A helical minibinder against a bacterial B12-binding domain-containing protein

The starting design was a 65-residue minibinder that laid two helices across a largely helical face of its target, a bacterial B12-binding domain-containing protein.

Target sequence: MIPQLLVAHRMRPGRAAPSGGGVITPEDLARFCPLPLTLQADELLVHVEEYLARGVGIDAIFVDLLAPAARRLGVLWEEDLCDFLDVTIGLWRLQEVMREIAWGSPIITGPLSAPRRALFSPMPGEQHSFGATMVHEVFVRAAWESEVLVAPDMRQLVAKVANKSYDLVGLTVSCEVTTESLARTIKAIRSVSMCQDVSILVGGHAVNANPAMALEAGADGSAVDAPGALALANRLVGAVAHRTANAG

Starting binder: MDDDDDDDDFPDFFDSFDALFQLQKLFADTLERIFKKFEKKKKESGFSEEFVEDFKEFLELFKKP

Modelled complex:
Amino acid sequence: MIPQLLVAHRMRPGRAAPSGGGVITPEDLARFCPLPLTLQADELLVHVEEYLARGVGIDAIFVDLLAPAARRLGVLWEEDLCDFLDVTIGLWRLQEVMREIAWGSPIITGPLSAPRRALFSPMPGEQHSFGATMVHEVFVRAAWESEVLVAPDMRQLVAKVANKSYDLVGLTVSCEVTTESLARTIKAIRSVSMCQDVSILVGGHAVNANPAMALEAGADGSAVDAPGALALANRLVGAVAHRTANAG
Amino acid sequence: MDDDDDDDDFPDFFDSFDALFQLQKLFADTLERIFKKFEKKKKESGFSEEFVEDFKEFLELFKKP
Repeated sequence: MIPQLLVAHRMRPGRAAPSGGGVITPEDLARFCPLPLTLQADELLVHVEEYLARGVGIDAIFVDLLAPAARRLGVLWEEDLCDFLDVTIGLWRLQEVMREIAWGSPIITGPLSAPRRALFSPMPGEQHSFGATMVHEVFVRAAWESEVLVAPDMRQLVAKVANKSYDLVGLTVSCEVTTESLARTIKAIRSVSMCQDVSILVGGHAVNANPAMALEAGADGSAVDAPGALALANRLVGAVAHRTANAG
Repeated sequence: MDDDDDDDDFPDFFDSFDALFQLQKLFADTLERIFKKFEKKKKESGFSEEFVEDFKEFLELFKKP
């Protein structure tokens, strides 16, 4: 069921209903098309909400804005003007914008729930990991307040968790990382984390090859894929929240 | 069928779902083309099987309604 689309259809008719309202101009489209390569979905939504505020209908957003932007990404890919990761993430961001407009964010029905915060990062000193970016995008789709670090060193990672509270930290381990190196990183995170009850998950090639490594290093768990990481994170962070509420 | 110029001031409920459906189909079709070219490059560039498997999992999540 798409309740938000049904509401939007009744309350904000398509482009025909506000026939005297705004349209997507060629200048609007030229301004918007590059943005999915650099802006997150929530930033893209700011631009879309400005068009909606001008009176552009939801049908026109889909047909005259999002569809041409997606076609532009396809053209950039076919002409070798974008790399594979950027085009794929750009399409994911456009799909998230479409979902937000069509049915909004999922209703979080937990009575005392605050937004759940996650940080994803490769191991310090590793190069950019598609895995960390992938998991981050999956958590964003699941309504987590999620951030990802790109190729941080240890100083950057510990500073991040010291300056903002994360309920969850996920580390991707894609190189030959020893259990001892992973343990040092987890200990550093726990030592400075603003959230004292932080849950730490690990994943990636090294952990999938040796799952015992995660628990030996002091992680709260491991996952082999992004859906598994999300399910486990929901269980771990939910359990901490329940325990904290009962203790208070 | 397409000869009917329906000059509606108020789009039907089905028109809004049709636009959504067409956009979702465009996303899936575009992603499929991107993946096919990537698979061809994988053969030439030596991307690891693990990287490709991770990406296939991402693609399946993307395609879910």

The binder's first helix ran from the target's Leu6 and His9, past Phe62 and Met98, to Trp77 and Phe84. Its second helix covered the target's Trp92, Phe130 and His205. All structures and binding changes here were computed by a prediction model, and none was measured. Each mutant was made from the current lead, the best design so far, and compared with it.

The first mutant was Ser16Asp + Thr30Ser. The binder's Ser16 had hydrogen-bonded to the target's His9 and Asp59, and Thr30 had rested on the target's Leu91. Given these swaps, the model expected diminished binding. It found no reliable pose. A carboxylate beside Asp59 may have been repelled, and serine lacked threonine's methyl group for packing. The starting design remained the lead.

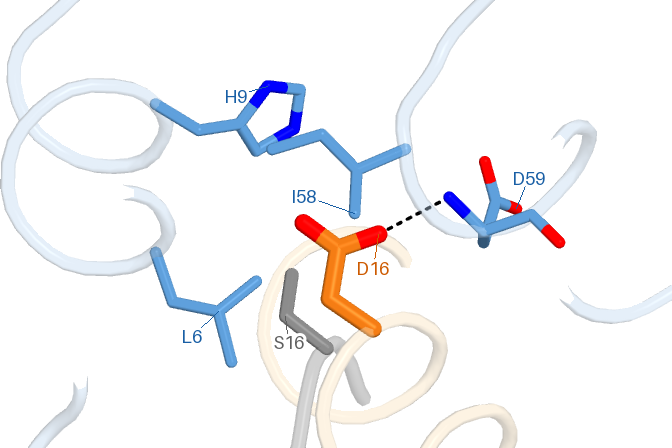
Ser16Asp near the target's Leu6, His9, Ile58 and Asp59, with the old side chain gray, the new one orange and target residues blue. These views use one predicted model apiece and draw its polar contacts as dashes; the text follows the consensus of the predictions, so the two can differ.

Next came Lys37Arg + Pro65Val. Lys37 had lain on the target's Trp77, hydrogen-bonded to the backbone of Trp77 and Glu78, and formed a salt bridge with Asp80. Pro65 had grazed the target's Arg99. The prediction was for a better binder, and both swaps were kept. Arg37 preserved the lysine's contacts and also packed on Glu78, while Val65 reached the target's Trp103. Arginine's broad, charged tip plausibly suited this aromatic and acidic patch, though either swap could have helped.

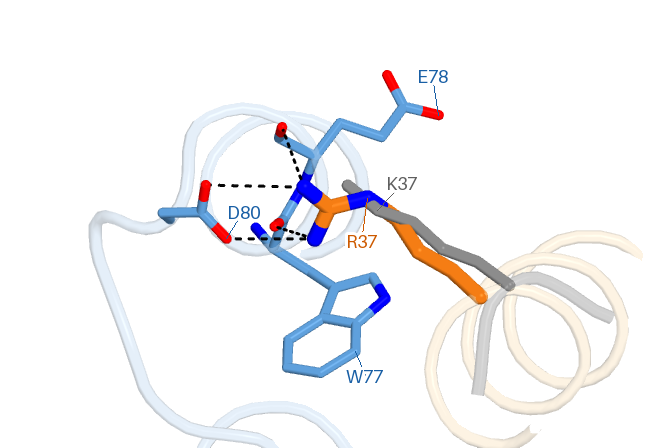
Lys37Arg beside the target's Trp77, Glu78 and Asp80.

The binder was then changed by Leu23Met + Arg33His + Glu50Gln. Leu23 had nestled among the target's Phe62, Leu66, Ala67 and Met98, Arg33 had paired with its Glu78, and Glu50 had touched its Ser174 and His205. What followed for predicted binding was severe impairment, with no dependable pose. Methionine may have fitted the hollow less well, and the shorter, mostly neutral histidine probably gave up the salt bridge.

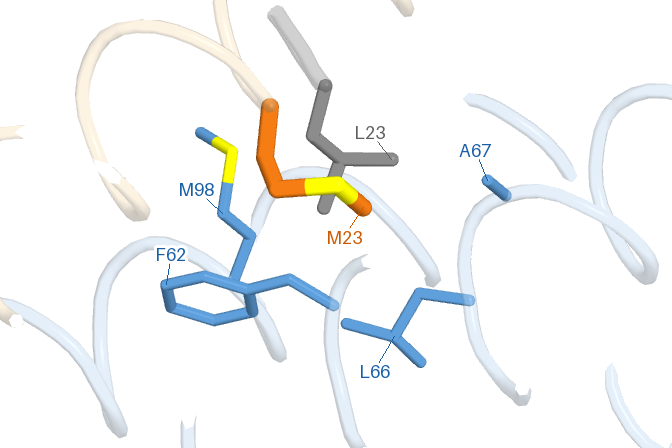
Leu23Met, overlaid on the earlier design's pose, among the target's Phe62, Leu66, Ala67 and Met98.

Phe13Leu + Leu23Arg + Phe51Trp altered the same leucine, along with Phe13, which had brushed the target's Leu5, and Phe51, which had packed on its Phe84, His128 and Phe130. The model expected greatly diminished binding and could not place the binder with confidence. Burying arginine's charge in a nonpolar hollow was a likely cost, and tryptophan may have crowded the aromatic patch.

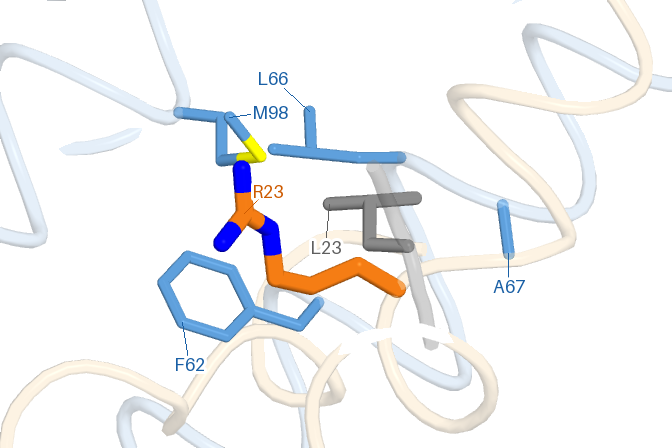
Leu23Arg, overlaid on the earlier design's pose, among the target's Phe62, Leu66, Ala67 and Met98.

The next mutant was Phe13Pro + Leu31Ala + Ile34Phe + Phe58Ile. On the target, Phe13 had skimmed Leu5, Leu31 had met Leu91, Ile34 had contacted Trp77, Phe84 and Val87, and Phe58 had spanned Thr88, Ile89, Trp92, Phe130 and Met134. This was predicted to be a much worse binder, and no convincing pose emerged. Proline could have disturbed the helix, while the other swaps resized side chains that already fitted.

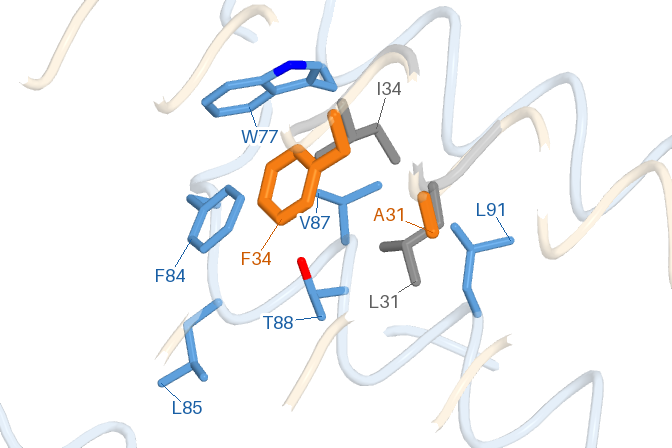
Ile34Phe and Leu31Ala, overlaid on the earlier design's pose, near the target's Trp77, Phe84, Val87 and Leu91.

Phe13Arg + Phe38Ile replaced the ring that had brushed the target's Leu5 and another that had leaned on its Phe84. Predicted binding was enhanced, and this became the current lead. Ile38 still packed on Phe84, while Arg13 found no steady partner. The binder's Leu26 gained the target's Ala70, but Ile34 and Arg37 lost their hydrogen bonds to the target backbone. These contacts did not readily explain the gain.

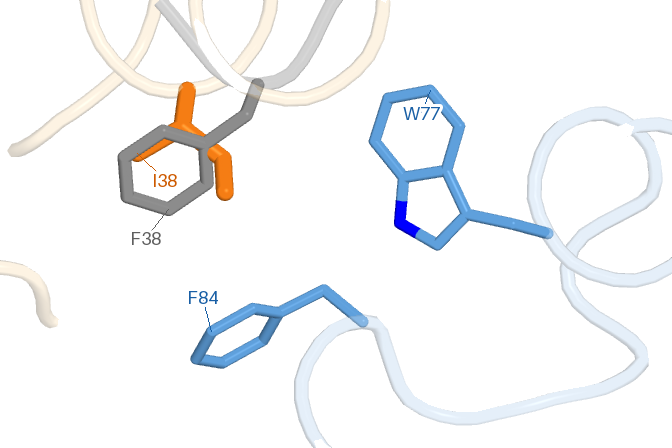
Phe38Ile beside the target's Trp77 and Phe84.

In Leu20Phe + Phe27Leu + Lys64Ile, the old Leu20 had touched the target's Phe62, Met98 and Ala102, and Phe27 its Ala70, Leu94, Gln95 and Met98. Lys64 had lacked a stable contact. The model expected improved binding, so all three swaps were carried forward. Phe20 extended to the target's Trp103, Leu27 kept its neighbours except Ala70, and Ile64 grazed Arg99. The binder's Ala19 also met the target's Asp59, and Arg37 regained its salt bridge to Asp80. Shifting bulk along the helix may have seated it better.

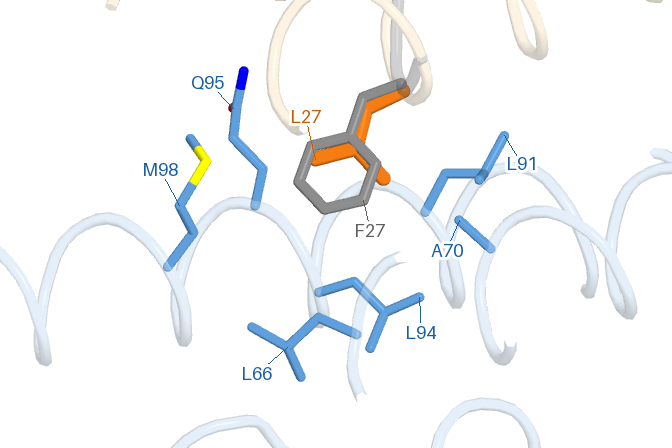
Phe27Leu near the target's Ala70, Leu94, Gln95 and Met98.

Then came Asp15Arg + Ser16Ala + Phe47Val + Phe55Tyr. Asp15 had lightly touched the target's Asp59, and Ser16 had hydrogen-bonded to it. Phe47 had packed on the target's Phe84, and Phe55 on its Phe130. The model marked this as a better binder, and it became the current lead. Arg15 formed a salt bridge with Asp59, and Tyr55 packed on Phe84, Thr88 and Phe130 while hydrogen-bonding to Thr88. Ala16 made only light contacts and Val47 no steady ones. The reversed charge and added hydroxyl were plausible contributors, although neither was tested alone.

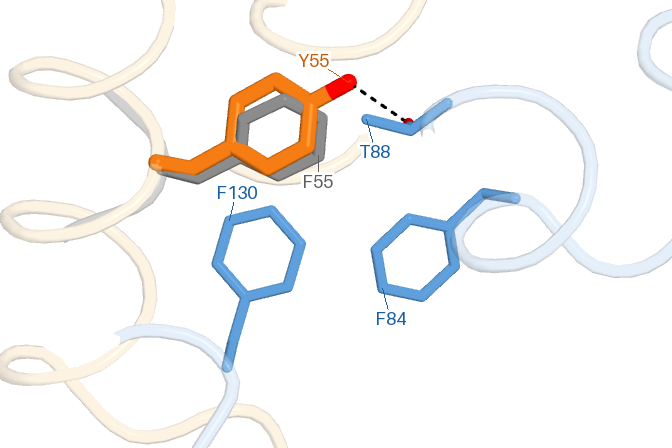
Phe55Tyr among the target's Phe84, Thr88 and Phe130.

The lead was next changed by Asp12Glu + Gln24His + Arg37Lys + Glu57Ala. On the target, Asp12 had touched His9 and paired with Arg12, Gln24 had hydrogen-bonded to Gln95 and packed on Met98, and Arg37 had engaged Trp77 and Asp80. Glu57 had no steady partner. Predicted binding was impaired. Glu12 lost its contacts, His24 kept only Met98, and Lys37 kept only Trp77. The missing polar links probably mattered, though lysine had reached Asp80 in the starting design.

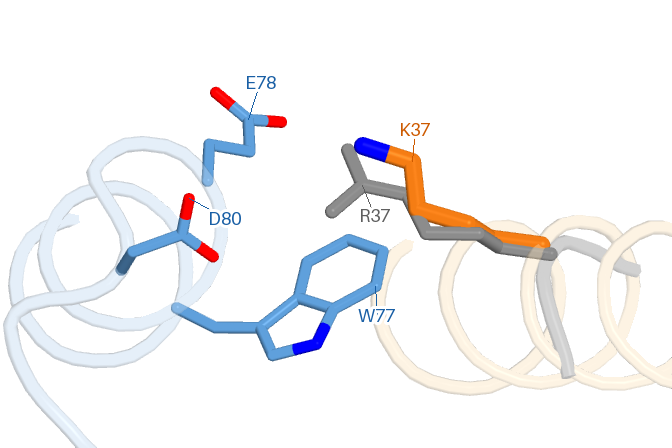
Arg37Lys beside the target's Trp77, Glu78 and Asp80.

Ala19Lys + Glu50Leu involved an alanine set against the target's Asp59 and Phe62, and a glutamate that had touched its Ser174 and His205 and hydrogen-bonded to the Cys175 backbone. The model expected sharply diminished binding and offered no trustworthy pose. Lysine may have been too large despite the nearby acid, and leucine's side chain could not make the hydrogen bond.

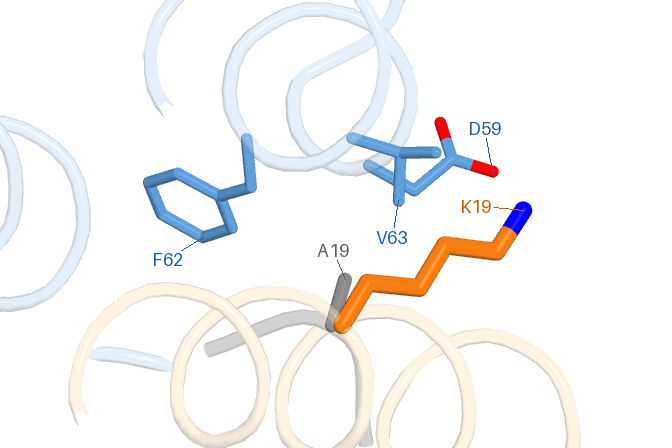
Ala19Lys, overlaid on the earlier design's pose, near the target's Asp59, Phe62 and Val63.

Asp12Glu + Phe17Glu again altered the partner of the target's His9 and Arg12, together with a ring that had covered its Ile2 and Leu5. The prediction was for a worse binder. Glu12 held no steady contact, Glu17 touched the target's Met1 instead, and packing was rearranged farther along the helix. A charged side chain was probably a poor cover for that nonpolar patch.

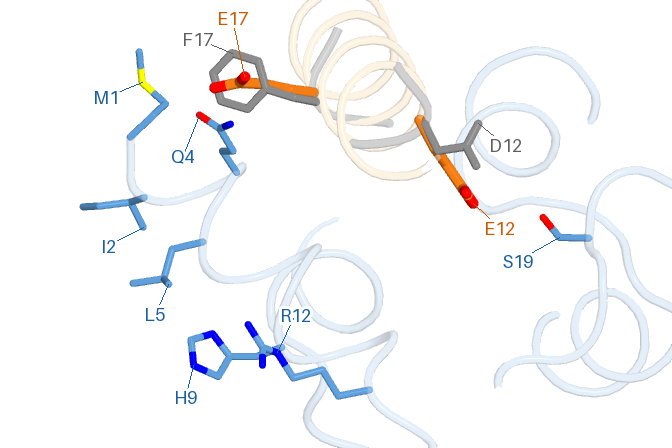
Phe17Glu and Asp12Glu near the target's Met1, Ile2, Leu5, His9 and Arg12.

Another mutant carried Gln24Phe + Leu26Phe + Arg37Asp + Glu50Val. Leu26 had packed on the target's Ala67, Ala70 and Arg71, while Gln24, Arg37 and Glu50 had made polar links to its Gln95, Asp80 and Cys175, respectively. Predicted binding suffered badly, and the pose was unresolved. The new side chains could not reproduce those links, and Asp37 would have faced the target's acidic Glu78 and Asp80.

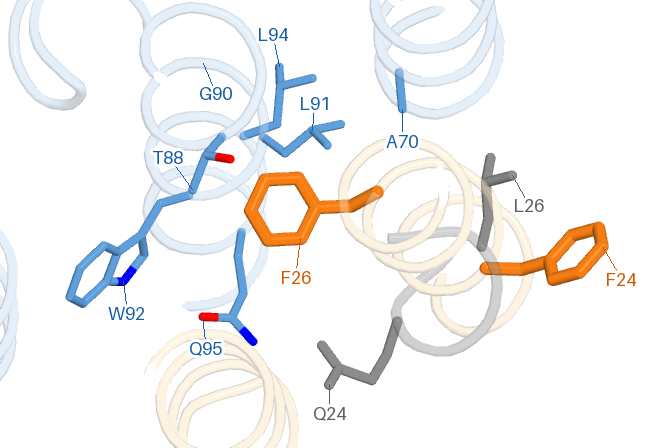
Gln24Phe and Leu26Phe, overlaid on the earlier design's pose, near the target's Ala70, Leu91, Leu94 and Gln95.

In Asp12Thr + Leu23Arg + Val65Phe, the old Asp12 had paired with the target's Arg12, Leu23 had filled the hollow by its Phe62, and Val65 had skimmed its Gln95, Met98 and Arg99. The model expected much weaker binding and settled on no firm pose. As with the earlier Leu23Arg mutant, buried charge was a reasonable suspect, but other swaps again accompanied it.

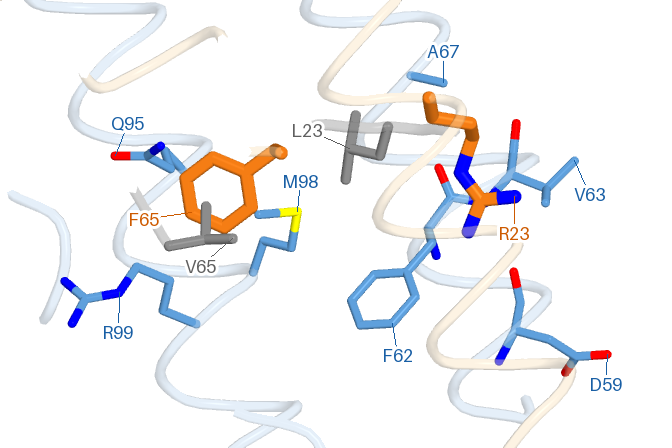
Val65Phe and Leu23Arg, overlaid on the earlier design's pose, near the target's Phe62, Ala67, Gln95, Met98 and Arg99.

Glu57Ala + Leu61Lys + Phe62Asn altered the second helix. Glu57 had been free of steady contacts and Leu61 had grazed the target's Arg141. The binder's Phe62 had packed on the target's Trp92 and Gln95, with a backbone hydrogen bond to the latter. This was predicted to be a far worse binder, and it adopted a different pose. Asn62 only brushed Gln95, and Ala57 and Lys61 held nothing steadily. Losing the ring against Trp92 may have unseated the helix.

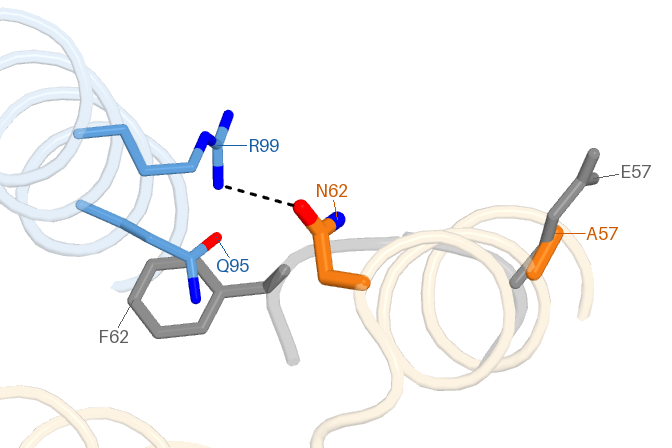
Phe62Asn and Glu57Ala, with the old binder overlaid on the new pose, and the target's Gln95 and Arg99.

The lead was then changed by Leu31Tyr + Ile34Trp. Leu31 had rested on the target's Thr88 and Leu91, and Ile34 on its Trp77 and Phe84. What followed was a large predicted impairment, with no reliable pose. Both rings may have been too bulky. Together with the earlier Leu31Ala and Ile34Phe, this suggested a preference for medium-sized aliphatic side chains here.

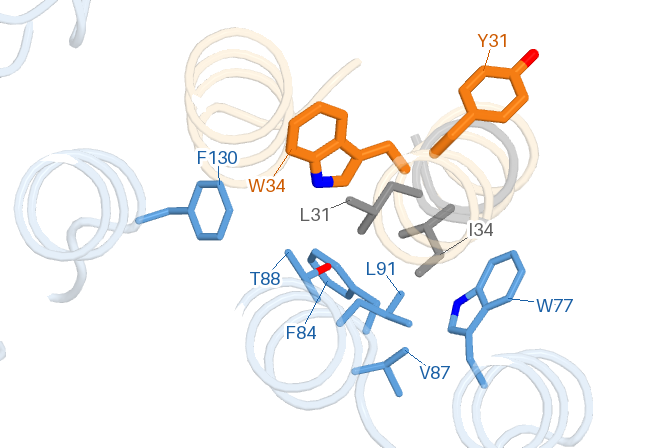
Leu31Tyr and Ile34Trp, overlaid on the earlier design's pose, near the target's Trp77, Phe84, Thr88 and Leu91.

Arg13His + Val65Asp replaced an arginine that by now packed on the target's Leu6 and His9, and the valine lying lightly on its Gln95, Met98 and Arg99. The model expected greatly diminished binding. His13 touched the target's Leu6 and Arg10, while Asp65 had no steady partner. Farther away, the binder's Arg33 lost its packing on the target's Trp77, and Ile34 lost Phe84. These modest changes did not account well for so large a drop.

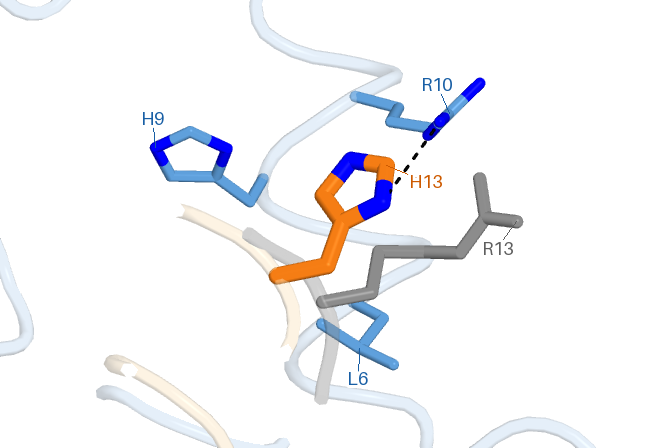
Arg13His near the target's Leu6, His9 and Arg10.

In Asp9Ser + Asp12Glu, the old Asp9 had made a backbone hydrogen bond with the target's His9, and Asp12 had contacted its His9 and Arg12. The model rated this a roughly neutral change, and the lead stayed as it was. Ser9 had no steady contact and Glu12 only grazed the target's Ile107. These edge contacts therefore seemed dispensable, which pointed to the other swaps in the earlier Asp12Glu mutants.

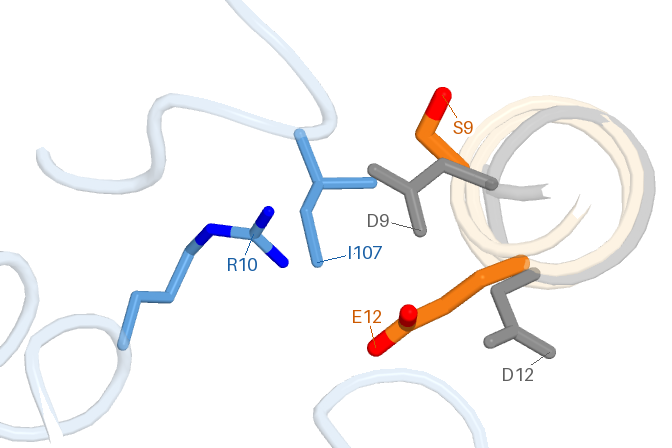
Asp12Glu and Asp9Ser, with the old binder overlaid on the new pose, and the target's Arg10 and Ile107.

The lead was also changed by Phe20His + Glu53Arg. Phe20 had packed on the target's Phe62, Met98 and Ala102, whereas Glu53 had no steady partner. Predicted binding was severely impaired, and the pose shifted. His20 kept Phe62 and Met98 but lost Ala102, and Arg53 found no partner. A polar ring probably suited this greasy site less well than either leucine or phenylalanine.

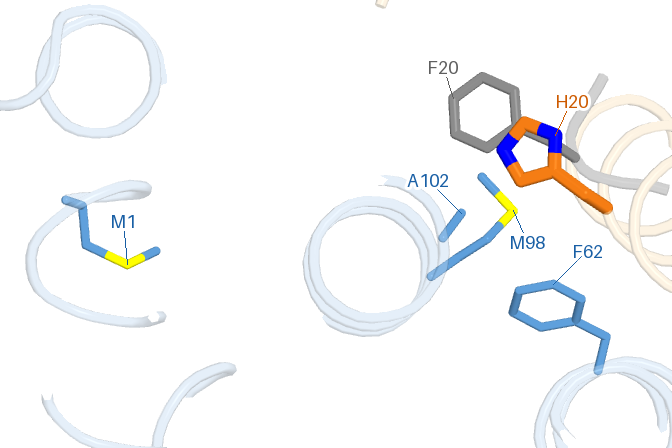
Phe20His near the target's Met1, Phe62, Met98 and Ala102.

The best design overall carried Phe13Arg + Asp15Arg + Ser16Ala + Leu20Phe + Phe27Leu + Lys37Arg + Phe38Ile + Phe47Val + Phe55Tyr + Lys64Ile + Pro65Val. It was predicted to bind far better than the start, with a confidently modelled interface.

Final binder: MDDDDDDDDFPDRFRAFDAFFQLQKLLADTLERIFKRIEKKKKESGVSEEFVEDYKEFLELFKIV

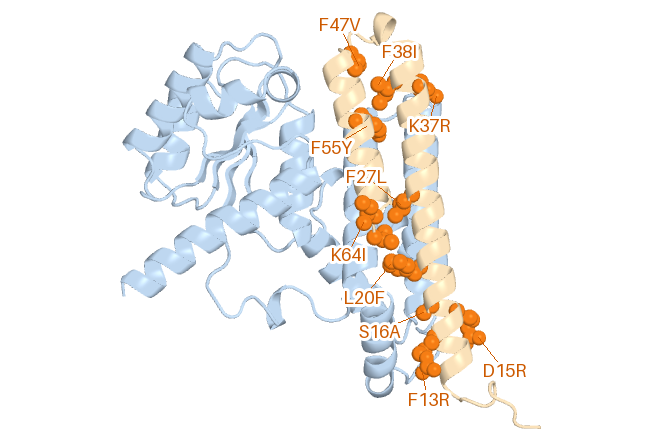
The final complex, with the target pale blue, the binder pale orange and side chains that differ from the start as orange spheres.

Because swaps always came in groups, the preferences at single positions remained inferences. The predictions favored a nonpolar core on the first helix: Phe17 over the target's Ile2 and Leu5, a small Ala19, Phe20 and Leu23 by its Phe62 and Met98, and aliphatic residues at binder positions 26, 27, 31, 34 and 38 along the surface running to its Phe84. On the second helix they favored aromatic Phe51, Tyr55, Phe58 and Phe62 against the target's Phe84, Thr88, Trp92 and Phe130.

Around this core, they favored arginines at binder positions 15, 33 and 37, facing the target's Asp59, Glu78 and Asp80, and hydrogen bonds from Gln24, Glu50 and Tyr55 to its Gln95, Cys175 backbone and Thr88. They disfavored acids at binder positions 16 and 37, charged or polar side chains at 17, 20, 23 and 62, and extra bulk at 19, 31 and 34.